Researcher: The target is dihydroneopterin aldolase from Gammaproteobacteria: MDSVLVEGLIVNAIIGVFAWEREVEQVLLADLALSWDNRVPGASDDVTNALDYSVVAERVTQVIRSGRFKLLEAAAEAVAADLQSTLGVKSLTLTLRKPGAVATARSVGVRIQRGLPGLSANHGEA

The starting minibinder is: SEFESFIDVAEAQSKDYQIFQRIAENGLSEEDFDEFLKKIRKEGIKTLREAAKALIKFKNEKQ

A model of the two together, with the target as the first chain:
């Protein structure tokens, strides 16, 4: 199944359970692979049938920033739900990373997969 | 480092997080840390980068 990718997305947001984490924004890094049949927009060169990665990035950013989440799991779940309900994405993989939480690791994070693998949300519809 | 985009952001964030957490856990009393948090709230400091700079300065002033 074809995908649209958003990789290395930087989101500044409130995340975490420590008291200071409720006051101070941290950097989160997001990678998304969204199932989408790219053959129609690829044939037409028309954005109408494409999954617009700029819109994806904006919605991811908005959900995470407005949510002020404590857990990466909750932030990831909310993002997946929003993309599925508002953009017609049937299947996605999302990785959300929080640099610094473990000193000896480059980052820690969660990865979720939602929807049915190989099922496109848009078989040629806008 | 400052010419690197994505990797430099993640590395800077990691350093700032560790500085902040270490001072919050071991470098200040609970009362002094609560005072610091009130101070940055009043000053409108929102990001970890700026908060970490302010925390180092605050700790040095308490010595």
């Amino acid at each position: 199944m074809d995908s649209v990718l958003v990789e290395g997305l930087i989101v500044n947001a409130i995340i975490g359970v420590f008291a200071w984490e409720r006051e101070v924004e941290q950097v989160l890094l997001a990678d998304l692979a969204l199932s989408w049949d790219n053959r129609v927009p690829g044939a037409s060169d028309d954005v109408t049938n494409a999954l617009d990665y700029s819109v994806v990035a904006e919605r991811v950013t908005q959900v995470i920033r407005s949510g002020r989440f404590k857990l990466l799991e909750a932030a990831a779940e909310a993002v997946a739900a929003d993309l599925q309900s508002t953009l017609g994405v049937k299947s996605l993989t999302l990785t959300l990373r929080k640099p610094g939480a473990v000193a000896t690791a480059r980052s820690v994070g969660v990865r979720i997969q939602r929807g049915l693998p190989g099922l496109s949300a848009n078989h040629g519809e806008a | 480092s400052e010419f690197e985009s994505f990797i430099d952001v993640a590395e800077a964030q990691s350093k700032d997080y560790q500085i902040f957490q270490r001072i919050a856990e071991n470098g200040l009393s609970e009362e002094d840390f609560d005072e610091f948090l009130k101070k940055i709230r009043k000053e409108g400091i929102k990001t970890l980068r700026e908060a970490a700079k302010a925390l180092i300065k605050f700790k040095n002033e308490k010595q």

Modeller: All structures and changes in binding here are computed predictions, unconfirmed by measurement.

Researcher: The first round is D32E, in the binder's second helix, where Asp32 has no lasting contact with the target. Where does the variant land relative to the starting design, our template?

Modeller: On par in predicted binding, so the template stays. Glu32 makes no steady contact either, and lengthening an acidic side chain away from the interface probably changes little.

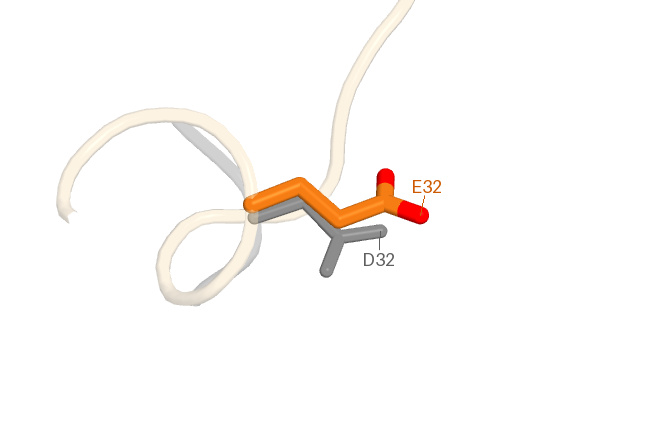
D32E, with no target residue near enough to draw; close-ups show the old side chain in gray, the new in orange and target residues in blue. Throughout, dashed lines are the polar contacts of just the one model drawn; a bond that most other predictions lack is treated as absent in the text.

Researcher: Leu48, in the binder's third helix, rests against the target's Trp20 and Val24 and shares a backbone hydrogen bond with its Glu25. What is the net effect of L48F?

Modeller: A net loss in predicted binding, so Leu48 stays. The variant has no reliable placement on the target, leaving its contacts unknown. A rigid ring may be too bulky so close to the backbone pairing.

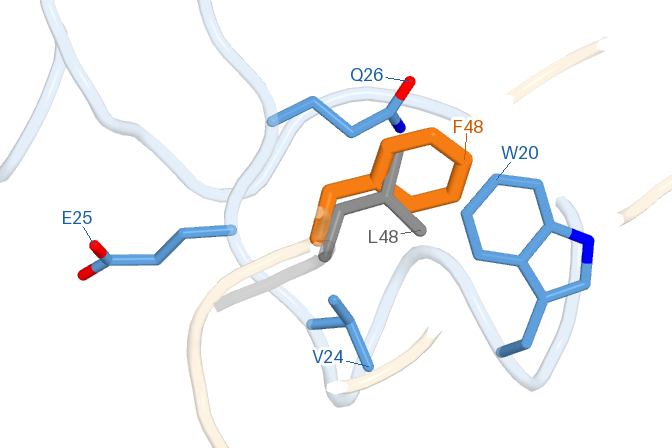
L48F beside the target's Trp20, Val24, Glu25 and Gln26.

Researcher: Tyr17, in the binder's first helix, lies against the target's Trp20, Gln26, Gly100 and Ala101 and hydrogen-bonds to its Glu21. Is binding lower or higher after Y17F?

Modeller: Neither; it is predicted to be essentially the same, and Tyr17 stays. Phenylalanine keeps the packing but lacks the hydroxyl that bonds to Glu21, which suggests that this bond adds little.

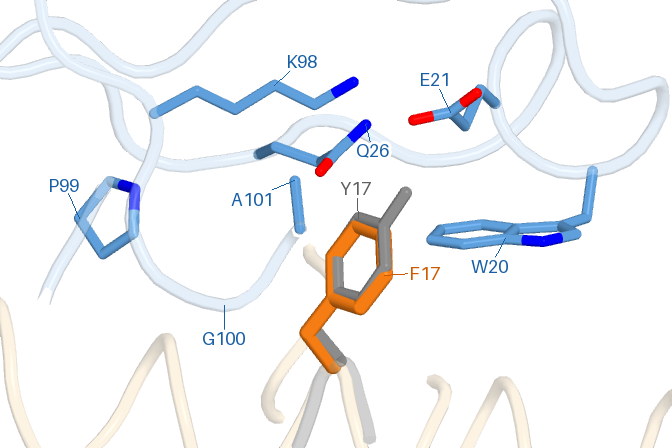
Y17F among target residues including Trp20, Glu21, Gln26 and Gly100.

Researcher: The binder's Lys46, in a loop, forms a backbone-to-backbone hydrogen bond with the target's Glu25. In what direction, if any, would K46D move binding?

Modeller: It stays put in the predictions, and Lys46 is retained. Asp46 makes the same bond, while the binder's Tyr17 now also leans on the target's Glu21. The charge reversal is probably tolerated because this position works through its backbone.

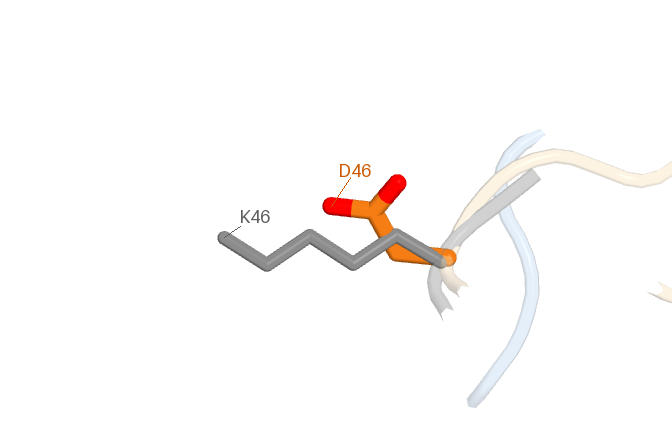
K46D, with no target residue close enough to appear.

Researcher: Ala10, in the binder's first helix, touches the target's Pro99. Would you expect A10E to destabilise the complex?

Modeller: No, the complex is predicted to be stabilised, and A10E enters the template. Glu10 lies along the target's Leu29, Pro99 and Arg106, forming a salt bridge with Arg106 and a hydrogen bond with Ser107. The binder's Ser14 loses its hydrogen bond to the target's Gly100 backbone. The likely advantage is that glutamate's carbons cover nonpolar surface while its charged tip reaches polar partners beyond alanine's range.

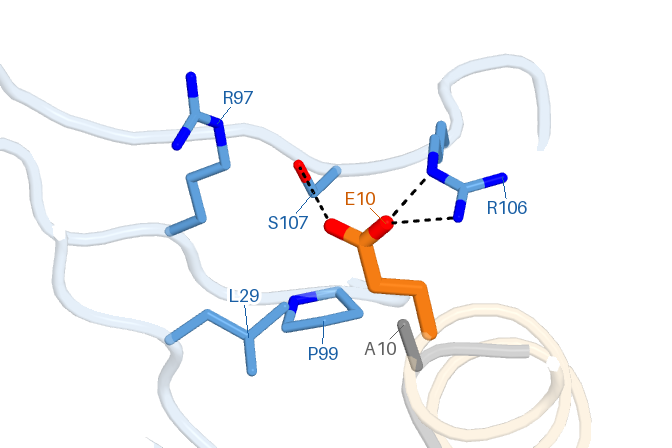
A10E with the target's Leu29, Arg97, Pro99, Arg106 and Ser107.

Researcher: Ala51, in the binder's third helix, sits against the target's Val24. Is the A51E variant a stronger or weaker binder than the template?

Modeller: Far weaker by prediction, so Ala51 stays. No dependable bound arrangement emerges. My inference is that a long, charged side chain fits poorly where a methyl group met valine, and would give up water without finding a partner.

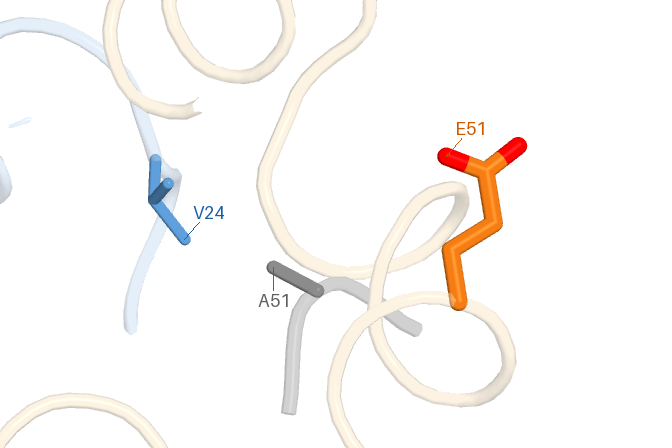
A51E overlaid on the earlier design's pose, beside the target's Val24.

Researcher: Val9, in the binder's first helix, contacts the target's Ile10. Where does V9I land relative to the template?

Modeller: Level with it in predicted binding, and Val9 remains. Ile9 touches both Ile10 and Leu29 on the target's strands, while the binder's Leu37 loses contact with the target's Trp20. Either branched, nonpolar side chain seems to suit this hydrophobic patch.

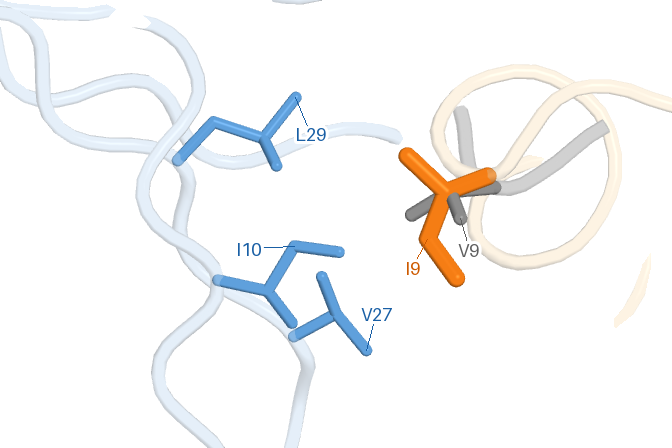
V9I facing the target's Ile10, Val27 and Leu29.

Researcher: The binder's Glu10 covers the target's Leu29 and Pro99, pairs with Arg106 and hydrogen-bonds to Ser107. What is the net effect of E10F?

Modeller: A predicted net loss, so Glu10 stays. Phe10 touches all those residues but makes neither the salt bridge nor the hydrogen bond. Contacts gained elsewhere, including the restored bond from the binder's Ser14 to the target's Gly100, do not compensate. Covering this surface appears to be worth less than pairing with its charge.

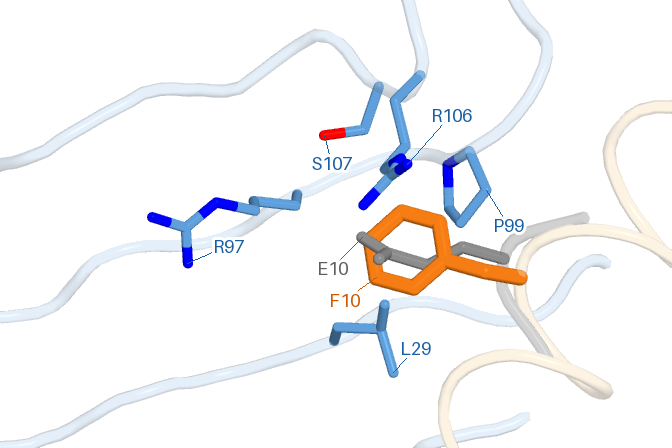
E10F near target residues including Leu29, Pro99, Arg106 and Ser107.

Researcher: Back to the binder's Tyr17, which contacts the target's Trp20, Glu21, Gln26, Gly100 and Ala101. Is binding lower or higher after Y17H?

Modeller: Lower, the predictions say, and Tyr17 is kept. His17 still meets Trp20, Gly100 and Ala101, but hydrogen-bonds to Gln26 instead of Glu21. Among other shifts, the binder's Glu10 and Gln18 lose their bonds to the target's Ser107 and Gly100. Since phenylalanine is tolerated, histidine's greater polarity may be the drawback beside Trp20.

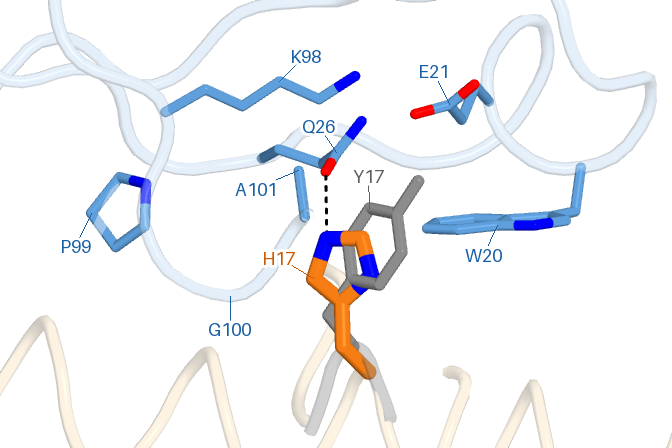
Y17H with target residues including Trp20, Glu21, Gln26 and Ala101.

Researcher: In what direction would Y17I move binding, replacing that same ring beside the target's Trp20 with a branched chain?

Modeller: Neither way in the predictions, so the template is unchanged. Ile17 contacts only the target's Trp20 and Gly100. The binder's Glu10 and Gln18 lose the same bonds as with histidine, so those losses alone cannot explain histidine's result. Nonpolar character here seems to matter more than aromaticity.

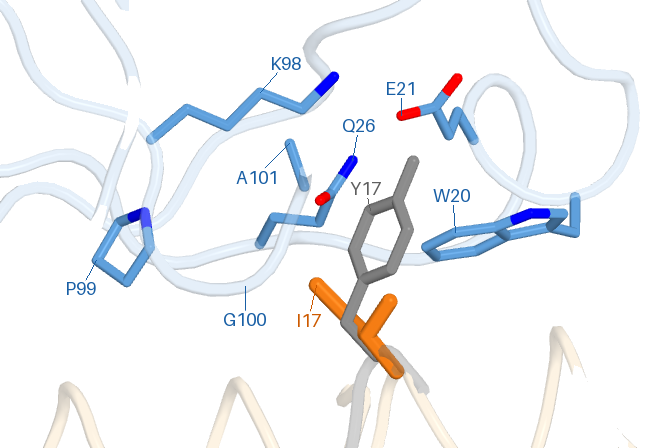
Y17I with target residues including Trp20, Gln26 and Gly100.

Researcher: Gln13, in the binder's first helix, lies against the target's Gln26, Val27 and Pro99 and hydrogen-bonds to the Val27 backbone. Would you expect Q13F to destabilise the complex?

Modeller: Yes, the modelled complex is less stable, and Gln13 stays. Phe13 touches the target's Ile10, Val27 and Pro99 but loses Gln26 and the hydrogen bond. An amide can satisfy a strand's backbone, whereas a ring may cover it and leave it unpaired.

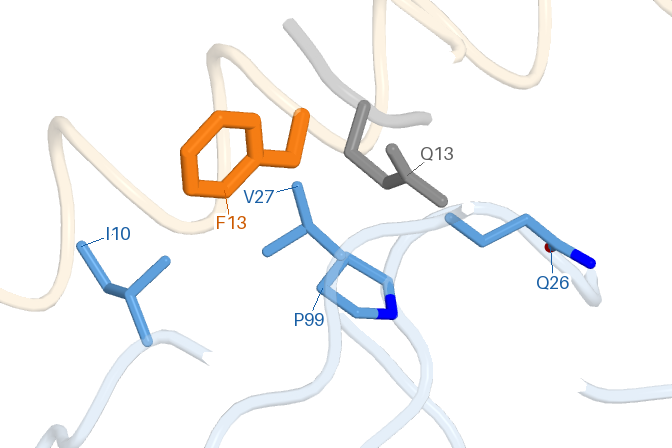
Q13F beside the target's Ile10, Gln26, Val27 and Pro99.

Researcher: E10R reverses the charge of the binder residue that pairs with the target's Arg106 and Ser107. Is this variant stronger or weaker than the template?

Modeller: Weaker, as computed, so Glu10 remains. Arg10 still lies on the target's Leu29 and Pro99, but brings positive charge close to its Arg97 and Arg106. Repulsion probably replaces attraction, and the return of the binder's Ser14 bond to the target's Gly100 does not offset it.

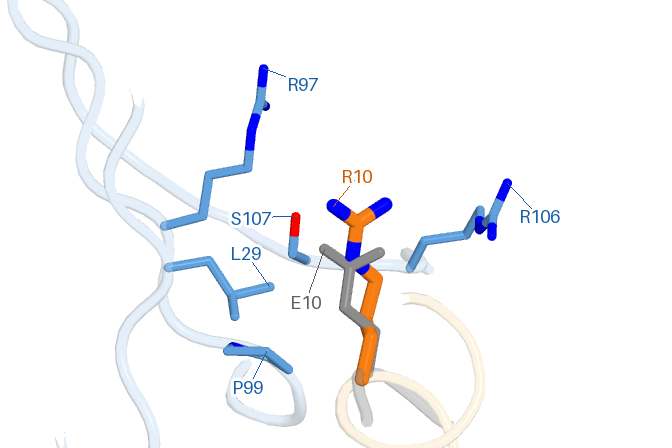
E10R with target residues including Arg97, Pro99 and Arg106.

Researcher: Phe20, in the binder's first helix, rests on the target's Trp20. Where does F20M land relative to the template?

Modeller: Above it in predicted binding, and F20M is carried forward alongside A10E. Met20 keeps the contact with Trp20, and the binder's Leu37 now reaches the target's Ala19. That extra contact also appears in variants predicted to be weaker, so the contacts do not explain the gain. Flexible methionine may simply fit the tryptophan better.

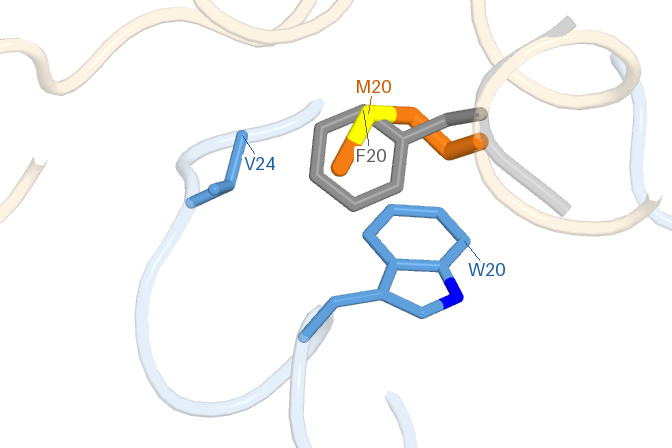
F20M next to the target's Trp20 and Val24.

Researcher: Phe6, in a binder loop, touched the target's Gly8 and Leu29 at the start but has no steady contact in this template. What is the net effect of F6Y?

Modeller: No net effect is predicted, and Phe6 stays. Tyr6 touches the target's Gly8, but its hydroxyl finds no hydrogen-bond partner on the target. This position seems peripheral.

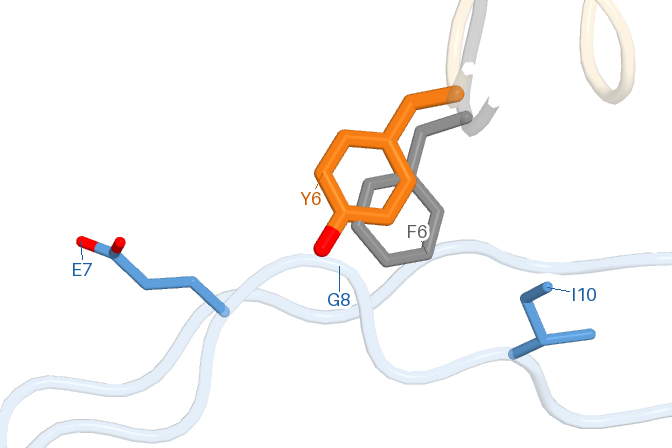
F6Y near the target's Glu7, Gly8 and Ile10.

Researcher: With Met20 in the binder, its Glu10 still pairs with the target's Arg106 and Ser107. Is binding lower or higher after E10R in this setting?

Modeller: Predicted binding is lower, so Glu10 is retained. Arg10 lies against the target's Pro99 and Arg106, again putting like charges together, although the binder's Gln13 gains a bond to the Pro99 backbone. Seeing the loss in both templates supports a local preference for negative charge.

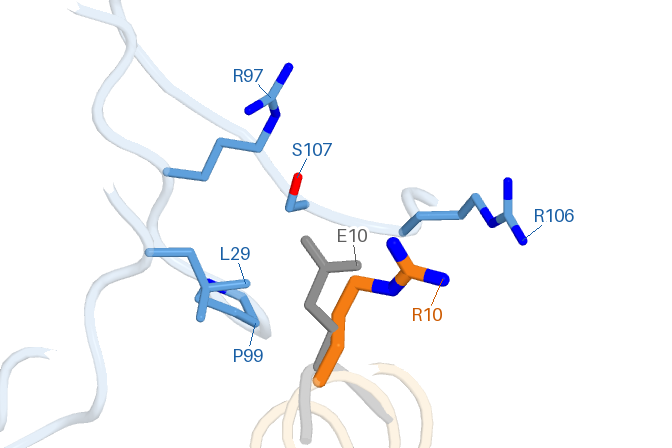
E10R beside target residues including Pro99, Arg106 and Ser107.

Researcher: The binder's Leu48 contacts the target's Trp20 and Val24 and pairs backbones with its Glu25. In what direction would L48T move binding?

Modeller: Upward, by prediction, and L48T joins the template. Thr48 gives up the nonpolar contacts, keeps the backbone pairing and adds a side-chain hydrogen bond to the Glu25 backbone. The binder's Ser14 also settles against the target's Pro99. Taken with the phenylalanine result, this suggests that a small hydroxyl-bearing residue suits the site better than hydrophobic bulk.

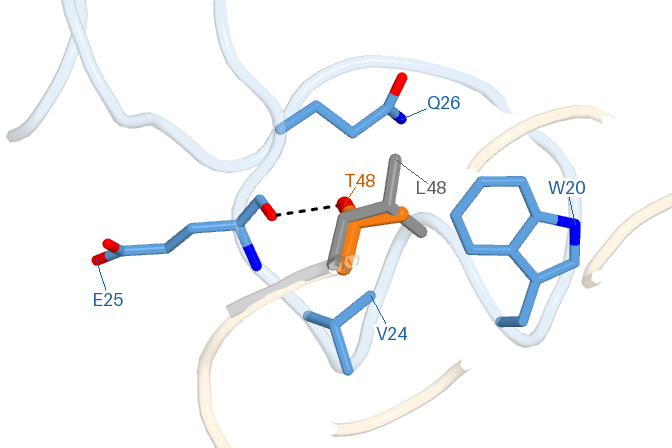
L48T with the target's Trp20, Val24, Glu25 and Gln26.

Researcher: Ser14, in the binder's first helix, now touches the target's Pro99. Would you expect S14F to destabilise the complex?

Modeller: No, predicted stability is about the same, and Ser14 stays. Phe14 spreads over the target's Pro99, Gly100, Ala103 and Arg106. The binder's Phe6 gains contact with the target's Ile10, while the binder's Glu10 loses its bond to Ser107. The loop apparently has room for a ring without rewarding it.

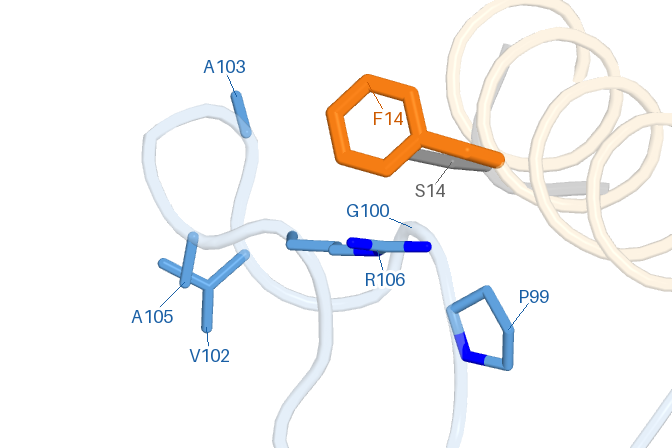
S14F against target residues including Pro99, Gly100, Ala103 and Arg106.

Researcher: S14A removes the hydroxyl from that same binder serine beside the target's Pro99. Is the variant stronger or weaker?

Modeller: Neither; it is predicted to be about on par, so the template holds. Ala14 keeps the Pro99 contact, which suggests the hydroxyl is dispensable.

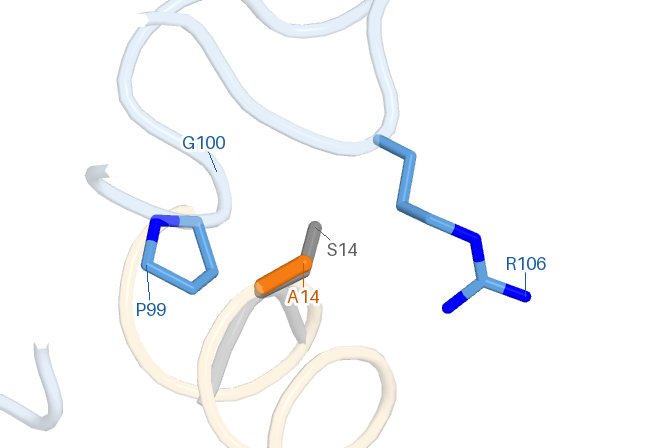
S14A near the target's Pro99, Gly100 and Arg106.

Researcher: The binder's Phe6 still lacks a steady contact now that Thr48 is present. Where does F6Y land relative to this template?

Modeller: On par in the predictions, and Phe6 remains. Tyr6 makes no lasting contact either, consistent with a position outside the main interface.

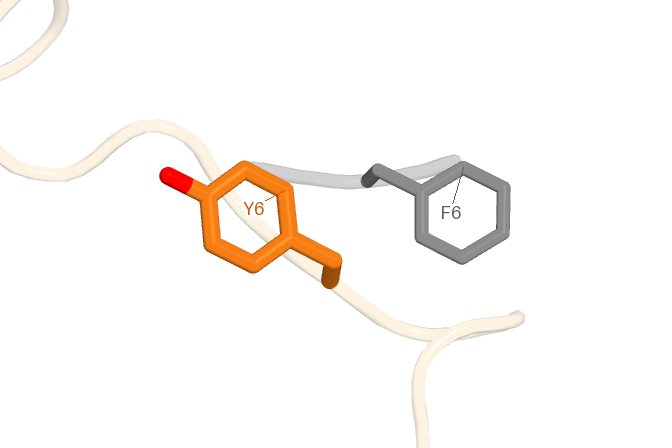
F6Y, with no target residue within drawing range.

Researcher: Which design is best overall?

Modeller: The one carrying A10E/F20M/L48T, which is predicted to bind far better than the start, with a confidently modelled interface.

Its sequence is: SEFESFIDVEEAQSKDYQIMQRIAENGLSEEDFDEFLKKIRKEGIKTTREAAKALIKFKNEKQ

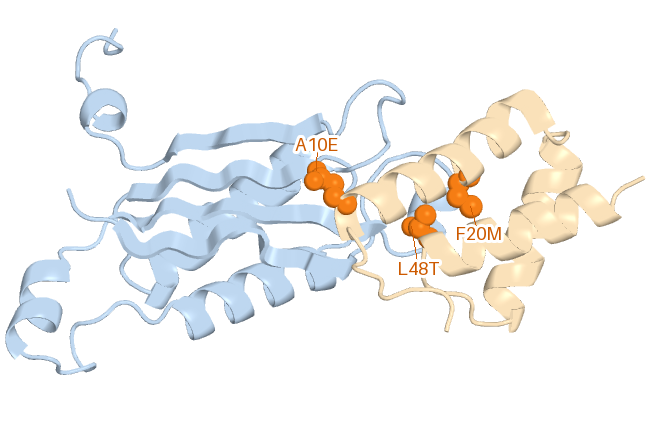
The final complex, with the target pale blue, the binder pale orange and the side chains changed from the start as orange spheres.

Researcher: What does this target want from a binder?

Modeller: The predictions favor an acidic residue at binder position 10, where glutamate pairs with both Arg97 and Arg106 of the target in the final model, and an amide at 13 to bond with the target's Val27 backbone. Around the target's Trp20 they favor nonpolar surface: tyrosine, phenylalanine or isoleucine at binder position 17, and methionine at 20. The binder's Phe33 and Leu37 also meet that tryptophan, and its Arg41 pairs with the target's Glu23, though these are untested.

Along the target's Val24 and Glu25, the preference is for backbone pairing from binder positions 46 and 48, with small side chains: threonine at 48 and alanine at 51. Binder position 9 accepts valine or isoleucine, and 6, 14, 32 and 46 tolerate the substitutions tried. The predictions argue against arginine at 10, phenylalanine at 10, 13 or 48, histidine at 17 and, most strongly, glutamate at 51.